Scientist: The target is a TIGR02647 family protein from the Pseudomonas syringae group: MSYTPELVAELEILALFNLGNTQEGLKVHHVAAPTAVAAAQRLFEKGLTTQVDGGYLTSLGLEAAQHAQSLLTILSVSKQAA

The starting antibody Fv, numbered sequentially along each chain, is: VH: QVQLQESGPGLVKPSETLSLTCTVSGFSVSSYSHHWVRQAPGKGLEWLGVINPGGNSSYNTPFTSRLTISVDTSKNQFSLKLSSVTAADTAVYYCARSYYSTLDHWGQGTLVTVSS VL: EIVLTQSPDFQSVTPKEKVTITCRASQSVFSYLHWYQQKPDQSPKLLIKHASTLQSGIPSRFSGSGSGTDFTLTINSLEAEDAATYYCQQTFLYPFTFGQGTKLEIK

Predicted starting complex, target first:
Amino acid sequence: MSYTPELVAELEILALFNLGNTQEGLKVHHVAAPTAVAAAQRLFEKGLTTQVDGGYLTSLGLEAAQHAQSLLTILSVSKQAA
Amino acid sequence: QVQLQESGPGLVKPSETLSLTCTVSGFSVSSYSHHWVRQAPGKGLEWLGVINPGGNSSYNTPFTSRLTISVDTSKNQFSLKLSSVTAADTAVYYCARSYYSTLDHWGQGTLVTVSS
Amino acid sequence: EIVLTQSPDFQSVTPKEKVTITCRASQSVFSYLHWYQQKPDQSPKLLIKHASTLQSGIPSRFSGSGSGTDFTLTINSLEAEDAATYYCQQTFLYPFTFGQGTKLEIK
């Protein structure tokens, strides 16, 4: 099991959602990097978001975003401790 | 075997609602996004819309007020309703599964004729 | 939104010859362009995904190339069974759109 470039791009988008205000949502504009545009579509296709370019997190999307952001926080702590 | 099969009435009267069901087998409907595409006789393909596993949809612009796509995970089905139909809605209707945004498996199609 | 224009609309071709079909997008779709084959009275079948990747089970005589706005489907040695209508589709932005189709017939 490995992190493919496609999965990493999806995780990066999940990390951008504001978990403190889920009403804020997210939009990946069509002028963003094409890999980000495609990753937003894949998150929608997986049922993690409500719109093809982002929108709001579904219940499954919120769970995924919480895990993605929590992991980034944990990994960043080791960087600070160095 | 991955299969998709459209079903529904082949004849619909003008102003009424066209209603179709796609039954999938060989995979769970909740594992993929699903699309409806239509083709008027002798014409090209027209993308109608998509529904994701969470029940969220995106529709082609001319259909946003008339089209509803829904999913029934207990029956392993998804469906299309198109309201206020006219003769212009006469077409073969296809259901399809997407994988990385490509429509990798299609139903056989069902002709729906809008006529009095 | 994104218009795909195929060329030619129709082509009558001798078996064993090379066939080239083009698809031009009204704005860049990068590599999010796919090709489908539709034989008479059948549903479409995915041939080429993401501009150049051959779908599993598709003969190697089919190939795709291009990026951005200009894309090409090539059939290197046409077989009689390749008589069909071919469509390009973009999936870079919703709504997804198809080209108008290219019909190939065998002479």

Colleague: All structures and binding outcomes here are computed, with no measurements behind them.

Scientist: Does heavy S58D compromise recognition of the target?

Colleague: Yes, predicted recognition is severely compromised, so the starting design remains the incumbent, our best so far. This CDR-H2 serine only grazes target V52, yet with aspartate the complex has no reliable model. The added charge may be awkward in these surroundings, but so faint a contact hardly explains the loss.

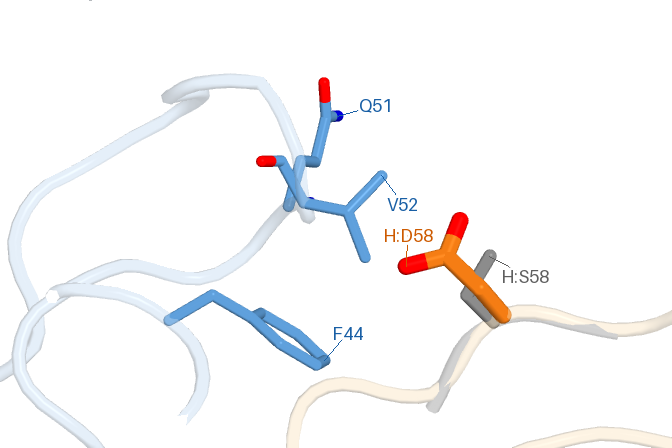
Heavy S58D is overlaid on the earlier pose near target F44, Q51 and V52, with the old side chain gray, the new one orange and target residues blue. Each close-up shows one of several predicted models, with close polar atoms joined by dashes; the description keeps to bonds found in a majority of the models.

Scientist: Does heavy S33F reduce binding?

Colleague: Yes, it sharply reduces predicted binding. In CDR-H1, serine rests against target E45 and hydrogen-bonds to its backbone. Phenylalanine leaves the binding geometry uncertain, plausibly because it removes the hydroxyl and pushes a large ring against the target's helix.

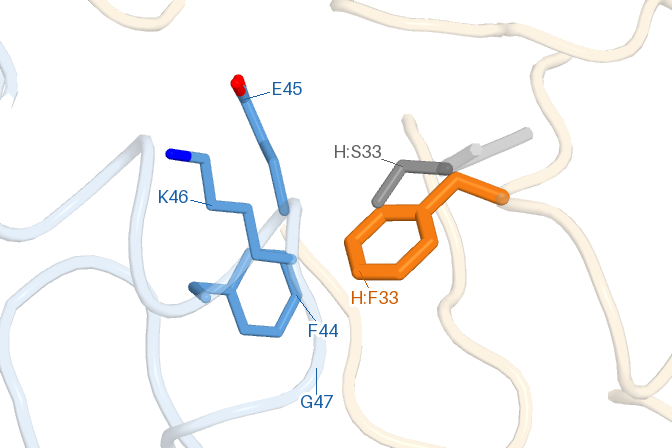
Heavy S33F is shown with target F44, E45, K46 and G47.

Scientist: Is heavy V50I/light F30I harmful or helpful?

Colleague: Harmful, the predictions suggest. Heavy V50 in CDR-H2 meets target F44, and light F30 in CDR-L1 lies against target P34. The variant cannot be placed with confidence. Both swaps stay hydrophobic, so shape may matter, but neither can be blamed individually.

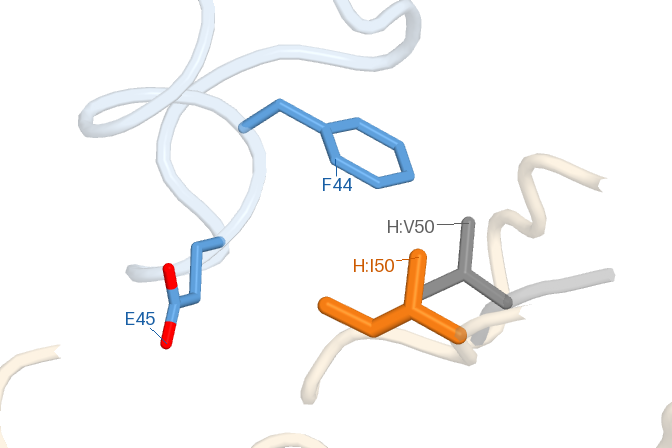
Heavy V50I is shown beside target F44 and E45.

Scientist: Does the heavy S57N variant bind less or more avidly than the incumbent?

Colleague: Far less avidly, as modelled. This CDR-H2 serine makes only glancing contact with target F44, and asparagine yields no dependable arrangement. The contacts leave the result unexplained.

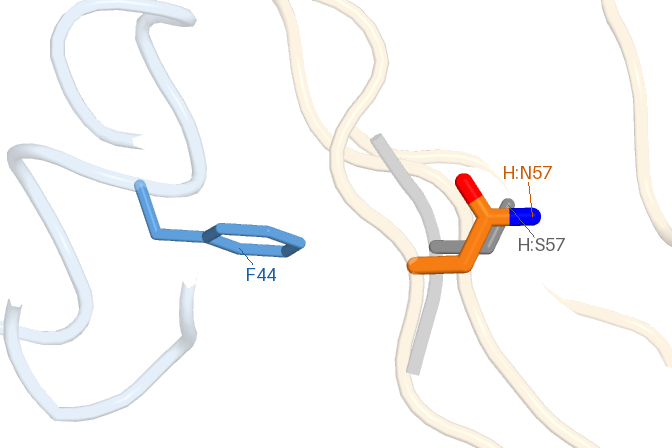
Heavy S57N is overlaid on the earlier pose beside target F44.

Scientist: Quick question: does heavy V50W/S101Y make the antibody bind better?

Colleague: No, it is predicted to bind much worse. Heavy V50 touches target F44, while heavy S101 in CDR-H3 hydrogen-bonds to target Q41 and E45, also reaching E45 through its backbone. The variant's placement is unresolved. Two large aromatics could crowd this helix, though their effects cannot be separated.

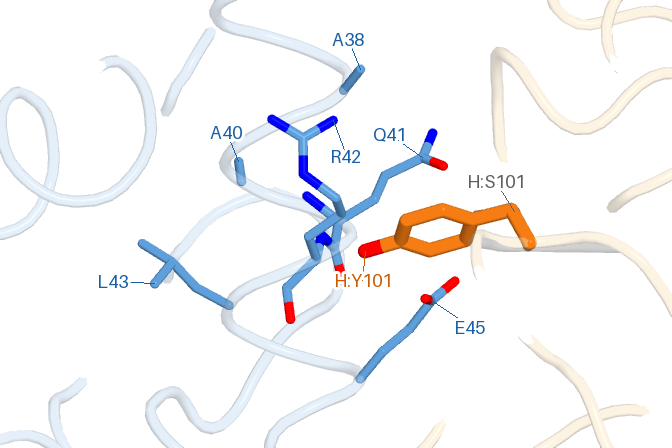
Heavy S101Y is overlaid on the earlier pose near target A38, Q41, R42 and E45.

Scientist: Does light F30Y/F92I compromise recognition?

Colleague: Yes, computed recognition suffers greatly. Both phenylalanines lean on target P34. Light F92, in CDR-L3, also contacts target V37 and uses its backbone to hydrogen-bond to target Q41. Adding a hydroxyl to one ring and removing the other ring leaves no trustworthy complex, and this pair alone cannot show which change matters.

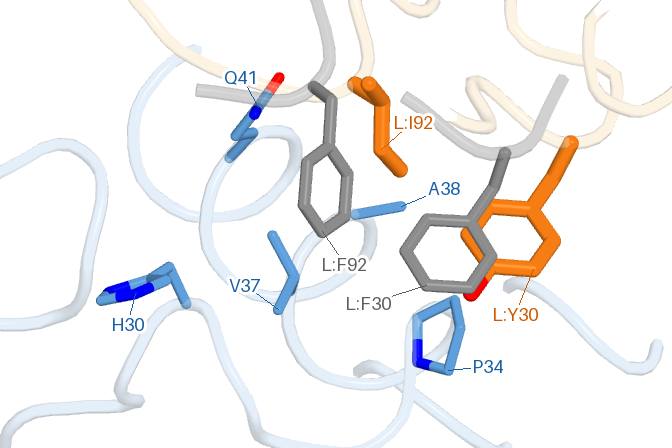
Light F30Y/F92I is shown with target H30, P34, V37, A38 and Q41.

Scientist: Does light F92I alone reduce binding?

Colleague: Yes, predicted binding falls steeply, again without a settled pose, so this swap is damaging even without light F30Y. Isoleucine retains the backbone groups, which suggests that its branched side chain is a poor substitute for a broad ring against target P34 and V37.

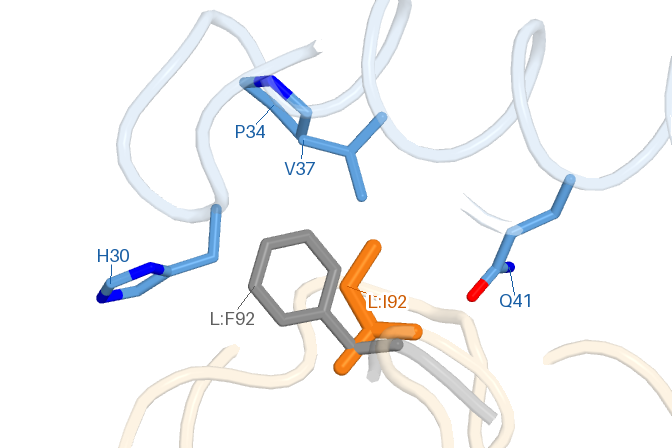
Light F92I is shown with target H30, P34, V37 and Q41.

Scientist: Is heavy N52M harmful or helpful?

Colleague: Very harmful, by the prediction. This CDR-H2 asparagine sits against target F44 and hydrogen-bonds to the backbones of target F44 and T49. Methionine has no amide to reproduce those bonds, which may be why no convincing fit emerges.

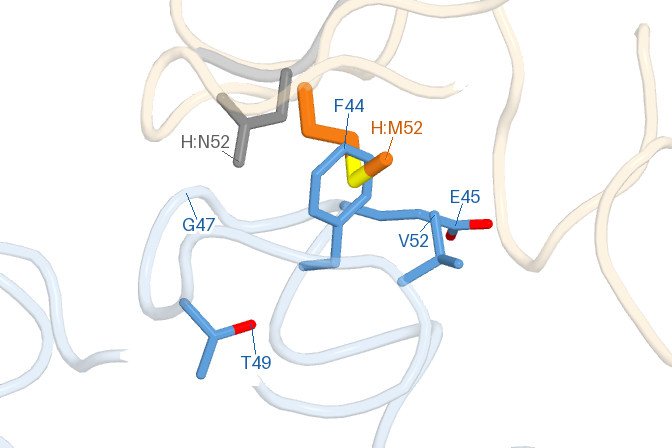
Heavy N52M is overlaid on the earlier pose near target F44, G47 and T49.

Scientist: Would the heavy N52Q variant bind less or more avidly than the incumbent?

Colleague: It is expected to bind far less avidly. Glutamine keeps the amide but adds a methylene, and its contacts cannot be assigned reliably. Bonding to the target backbone at F44 and T49 probably requires asparagine's shorter reach.

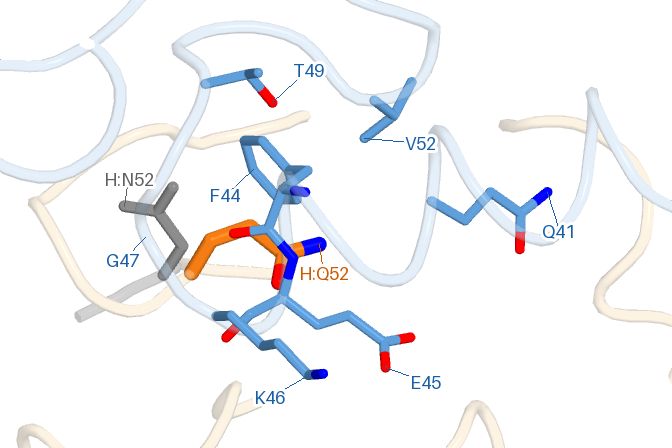
Heavy N52Q is overlaid on the earlier pose near target F44, E45, G47 and T49.

Scientist: Does heavy N52D make it bind better?

Colleague: No, modelled binding is much worse, with no clear docking position. Aspartate matches asparagine's size, but its charged side chain cannot donate hydrogen bonds to backbone carbonyls. Together, the swaps here suggest a need for both short length and a neutral amide.

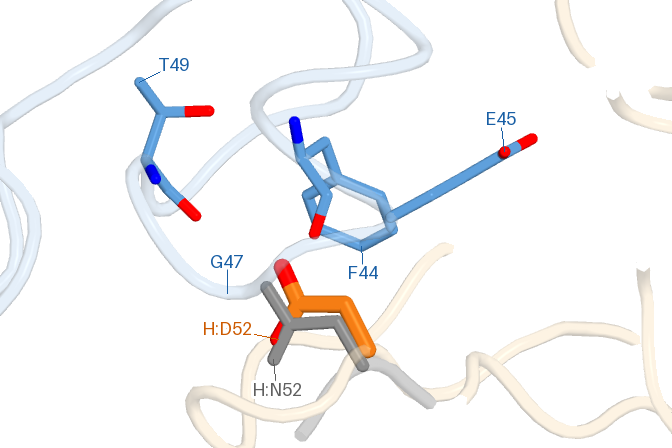
Heavy N52D is overlaid on the earlier pose near target F44, E45, G47 and T49.

Scientist: Does heavy S58D/light Y94W compromise recognition?

Colleague: No, predicted recognition improves, and this variant replaces the starting design as the incumbent. Heavy D58 skims target V52, as serine does. In CDR-L3, light W94 keeps tyrosine's contacts with target Q41 and V52, perhaps filling the space better with its larger ring system. Since heavy S58D alone fares so poorly, tryptophan appears to make the difference. Whether aspartate helps alongside it is unknown.

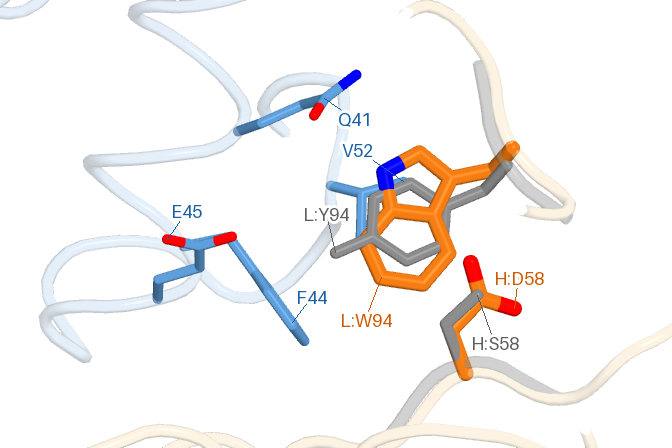
Heavy S58D/light Y94W is shown with target Q41, F44, E45 and V52.

Scientist: Does light T91S reduce binding?

Colleague: No, it increases predicted binding and joins the incumbent. Either residue at this CDR-L3 position hydrogen-bonds through its backbone to target Q41. The change shows up nearby, where light W94 gains contact with target E45. Removing threonine's methyl may give the tryptophan room to settle.

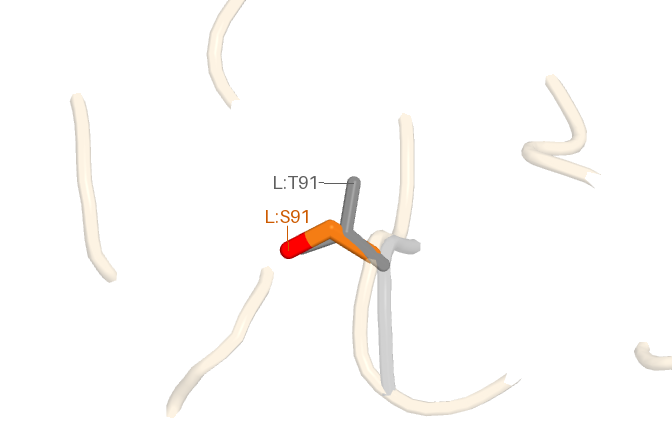
Light T91S is shown with no target residue close enough to be drawn.

Scientist: Is heavy P53D harmful or helpful?

Colleague: Strongly harmful, as computed. The CDR-H2 proline nestles against target K46 and G47, where a helix gives way to a loop. With aspartate, the antibody's position becomes uncertain. Despite the nearby lysine, a negative charge apparently cannot make up for proline's compact ring and backbone restraint.

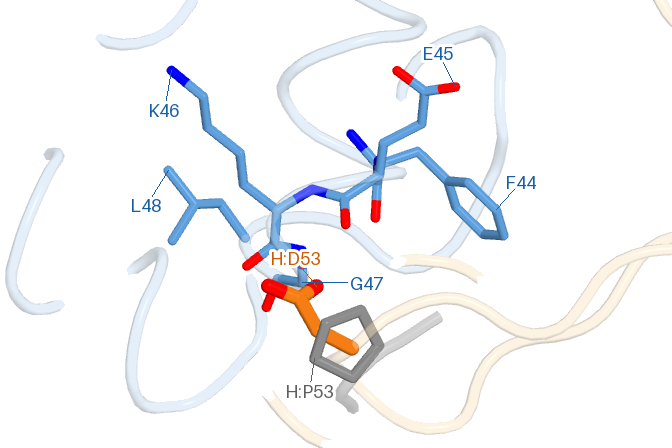
Heavy P53D is overlaid on the earlier pose near target E45, K46 and G47.

Scientist: Does the heavy Y100W variant bind less or more avidly than the incumbent?

Colleague: Much less avidly, according to the prediction. In the incumbent, this CDR-H3 tyrosine lies against target E6 and R42, whereas tryptophan gives no credible complex. Tyrosine's smaller ring and polar tip may suit that charged patch better.

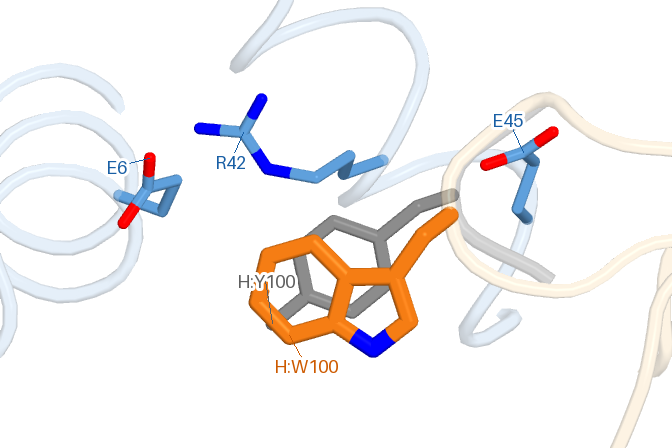
Heavy Y100W is overlaid on the earlier pose near target E6, R42 and E45.

Scientist: Quick question: does light W94Y improve binding?

Colleague: No, computed binding is far worse, so tryptophan stays. In the incumbent it hydrogen-bonds to target Q41 and fits against target Q41, F44, E45 and V52. Restoring tyrosine leaves no well-defined pose, probably because its smaller ring cannot span that surface. This isolates tryptophan's value when heavy D58 and light S91 are present.

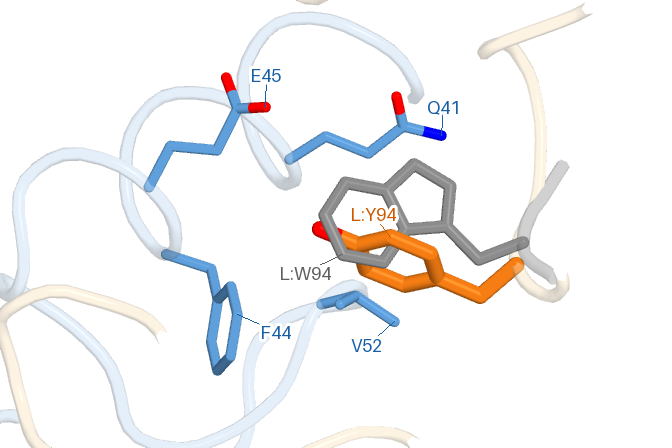
Light W94Y is overlaid on the earlier pose near target Q41, F44, E45 and V52.

Scientist: Does heavy G54A compromise recognition?

Colleague: No, modelled recognition improves, and the swap is kept. Glycine in CDR-H2 scarcely reaches target G47, while alanine sits against both G47 and T58 in the target's loops. Its methyl seems to fill a small gap and may also steady the antibody loop.

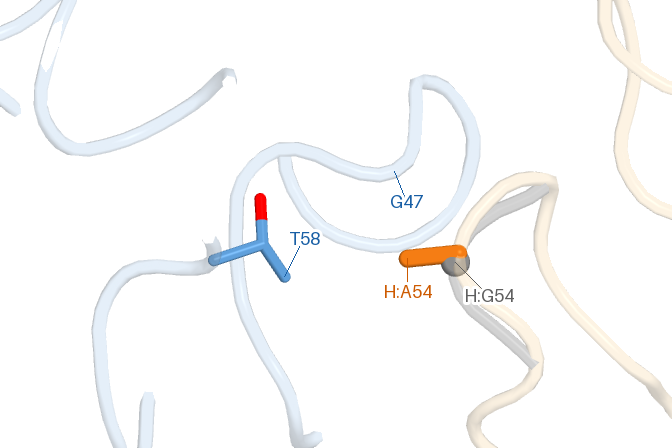
Heavy G54A is shown with target G47 and T58.

Scientist: Which design is best overall?

Colleague: The one carrying heavy G54A/S58D and light T91S/Y94W. It has a confidently modelled interface and is predicted to bind far better than the start: VH: QVQLQESGPGLVKPSETLSLTCTVSGFSVSSYSHHWVRQAPGKGLEWLGVINPAGNSDYNTPFTSRLTISVDTSKNQFSLKLSSVTAADTAVYYCARSYYSTLDHWGQGTLVTVSS VL: EIVLTQSPDFQSVTPKEKVTITCRASQSVFSYLHWYQQKPDQSPKLLIKHASTLQSGIPSRFSGSGSGTDFTLTINSLEAEDAATYYCQQSFLWPFTFGQGTKLEIK

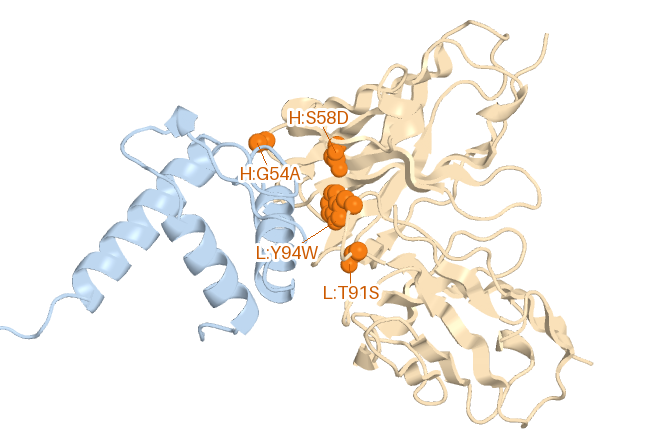
The whole final complex shows the target in pale blue and the antibody in pale orange, with side chains that differ from the start as orange spheres.

Scientist: What does this target want from a binder?

Colleague: The predictions favor a close fit around target Q41, F44 and E45. Light W94 spans them with a large aromatic surface, the backbones of light S91 and F92 bond to Q41, and small, polar heavy S33 and S101 bond to E45. Heavy V50 offers F44 a compact hydrophobic partner, while the short amide of heavy N52 engages the target backbone at F44 and T49.

Around that center, they favor light F30 and F92 as rings against target P34, heavy Y100 against target E6 and R42, and compact heavy P53 and A54 beside target G47. Serine is preferred to threonine at light 91, and heavy D58, against target V52, is supported only in the company of light W94.

They argue against a bulky ring at heavy 33, enlarging heavy 50 and 101 together, changing the length or chemistry of heavy N52, and trading the light F92 ring for isoleucine. Aspartate at heavy 53, asparagine at heavy 57 and tryptophan at heavy 100 are also disfavored. Added bulk appears to pay only where the target leaves room for it.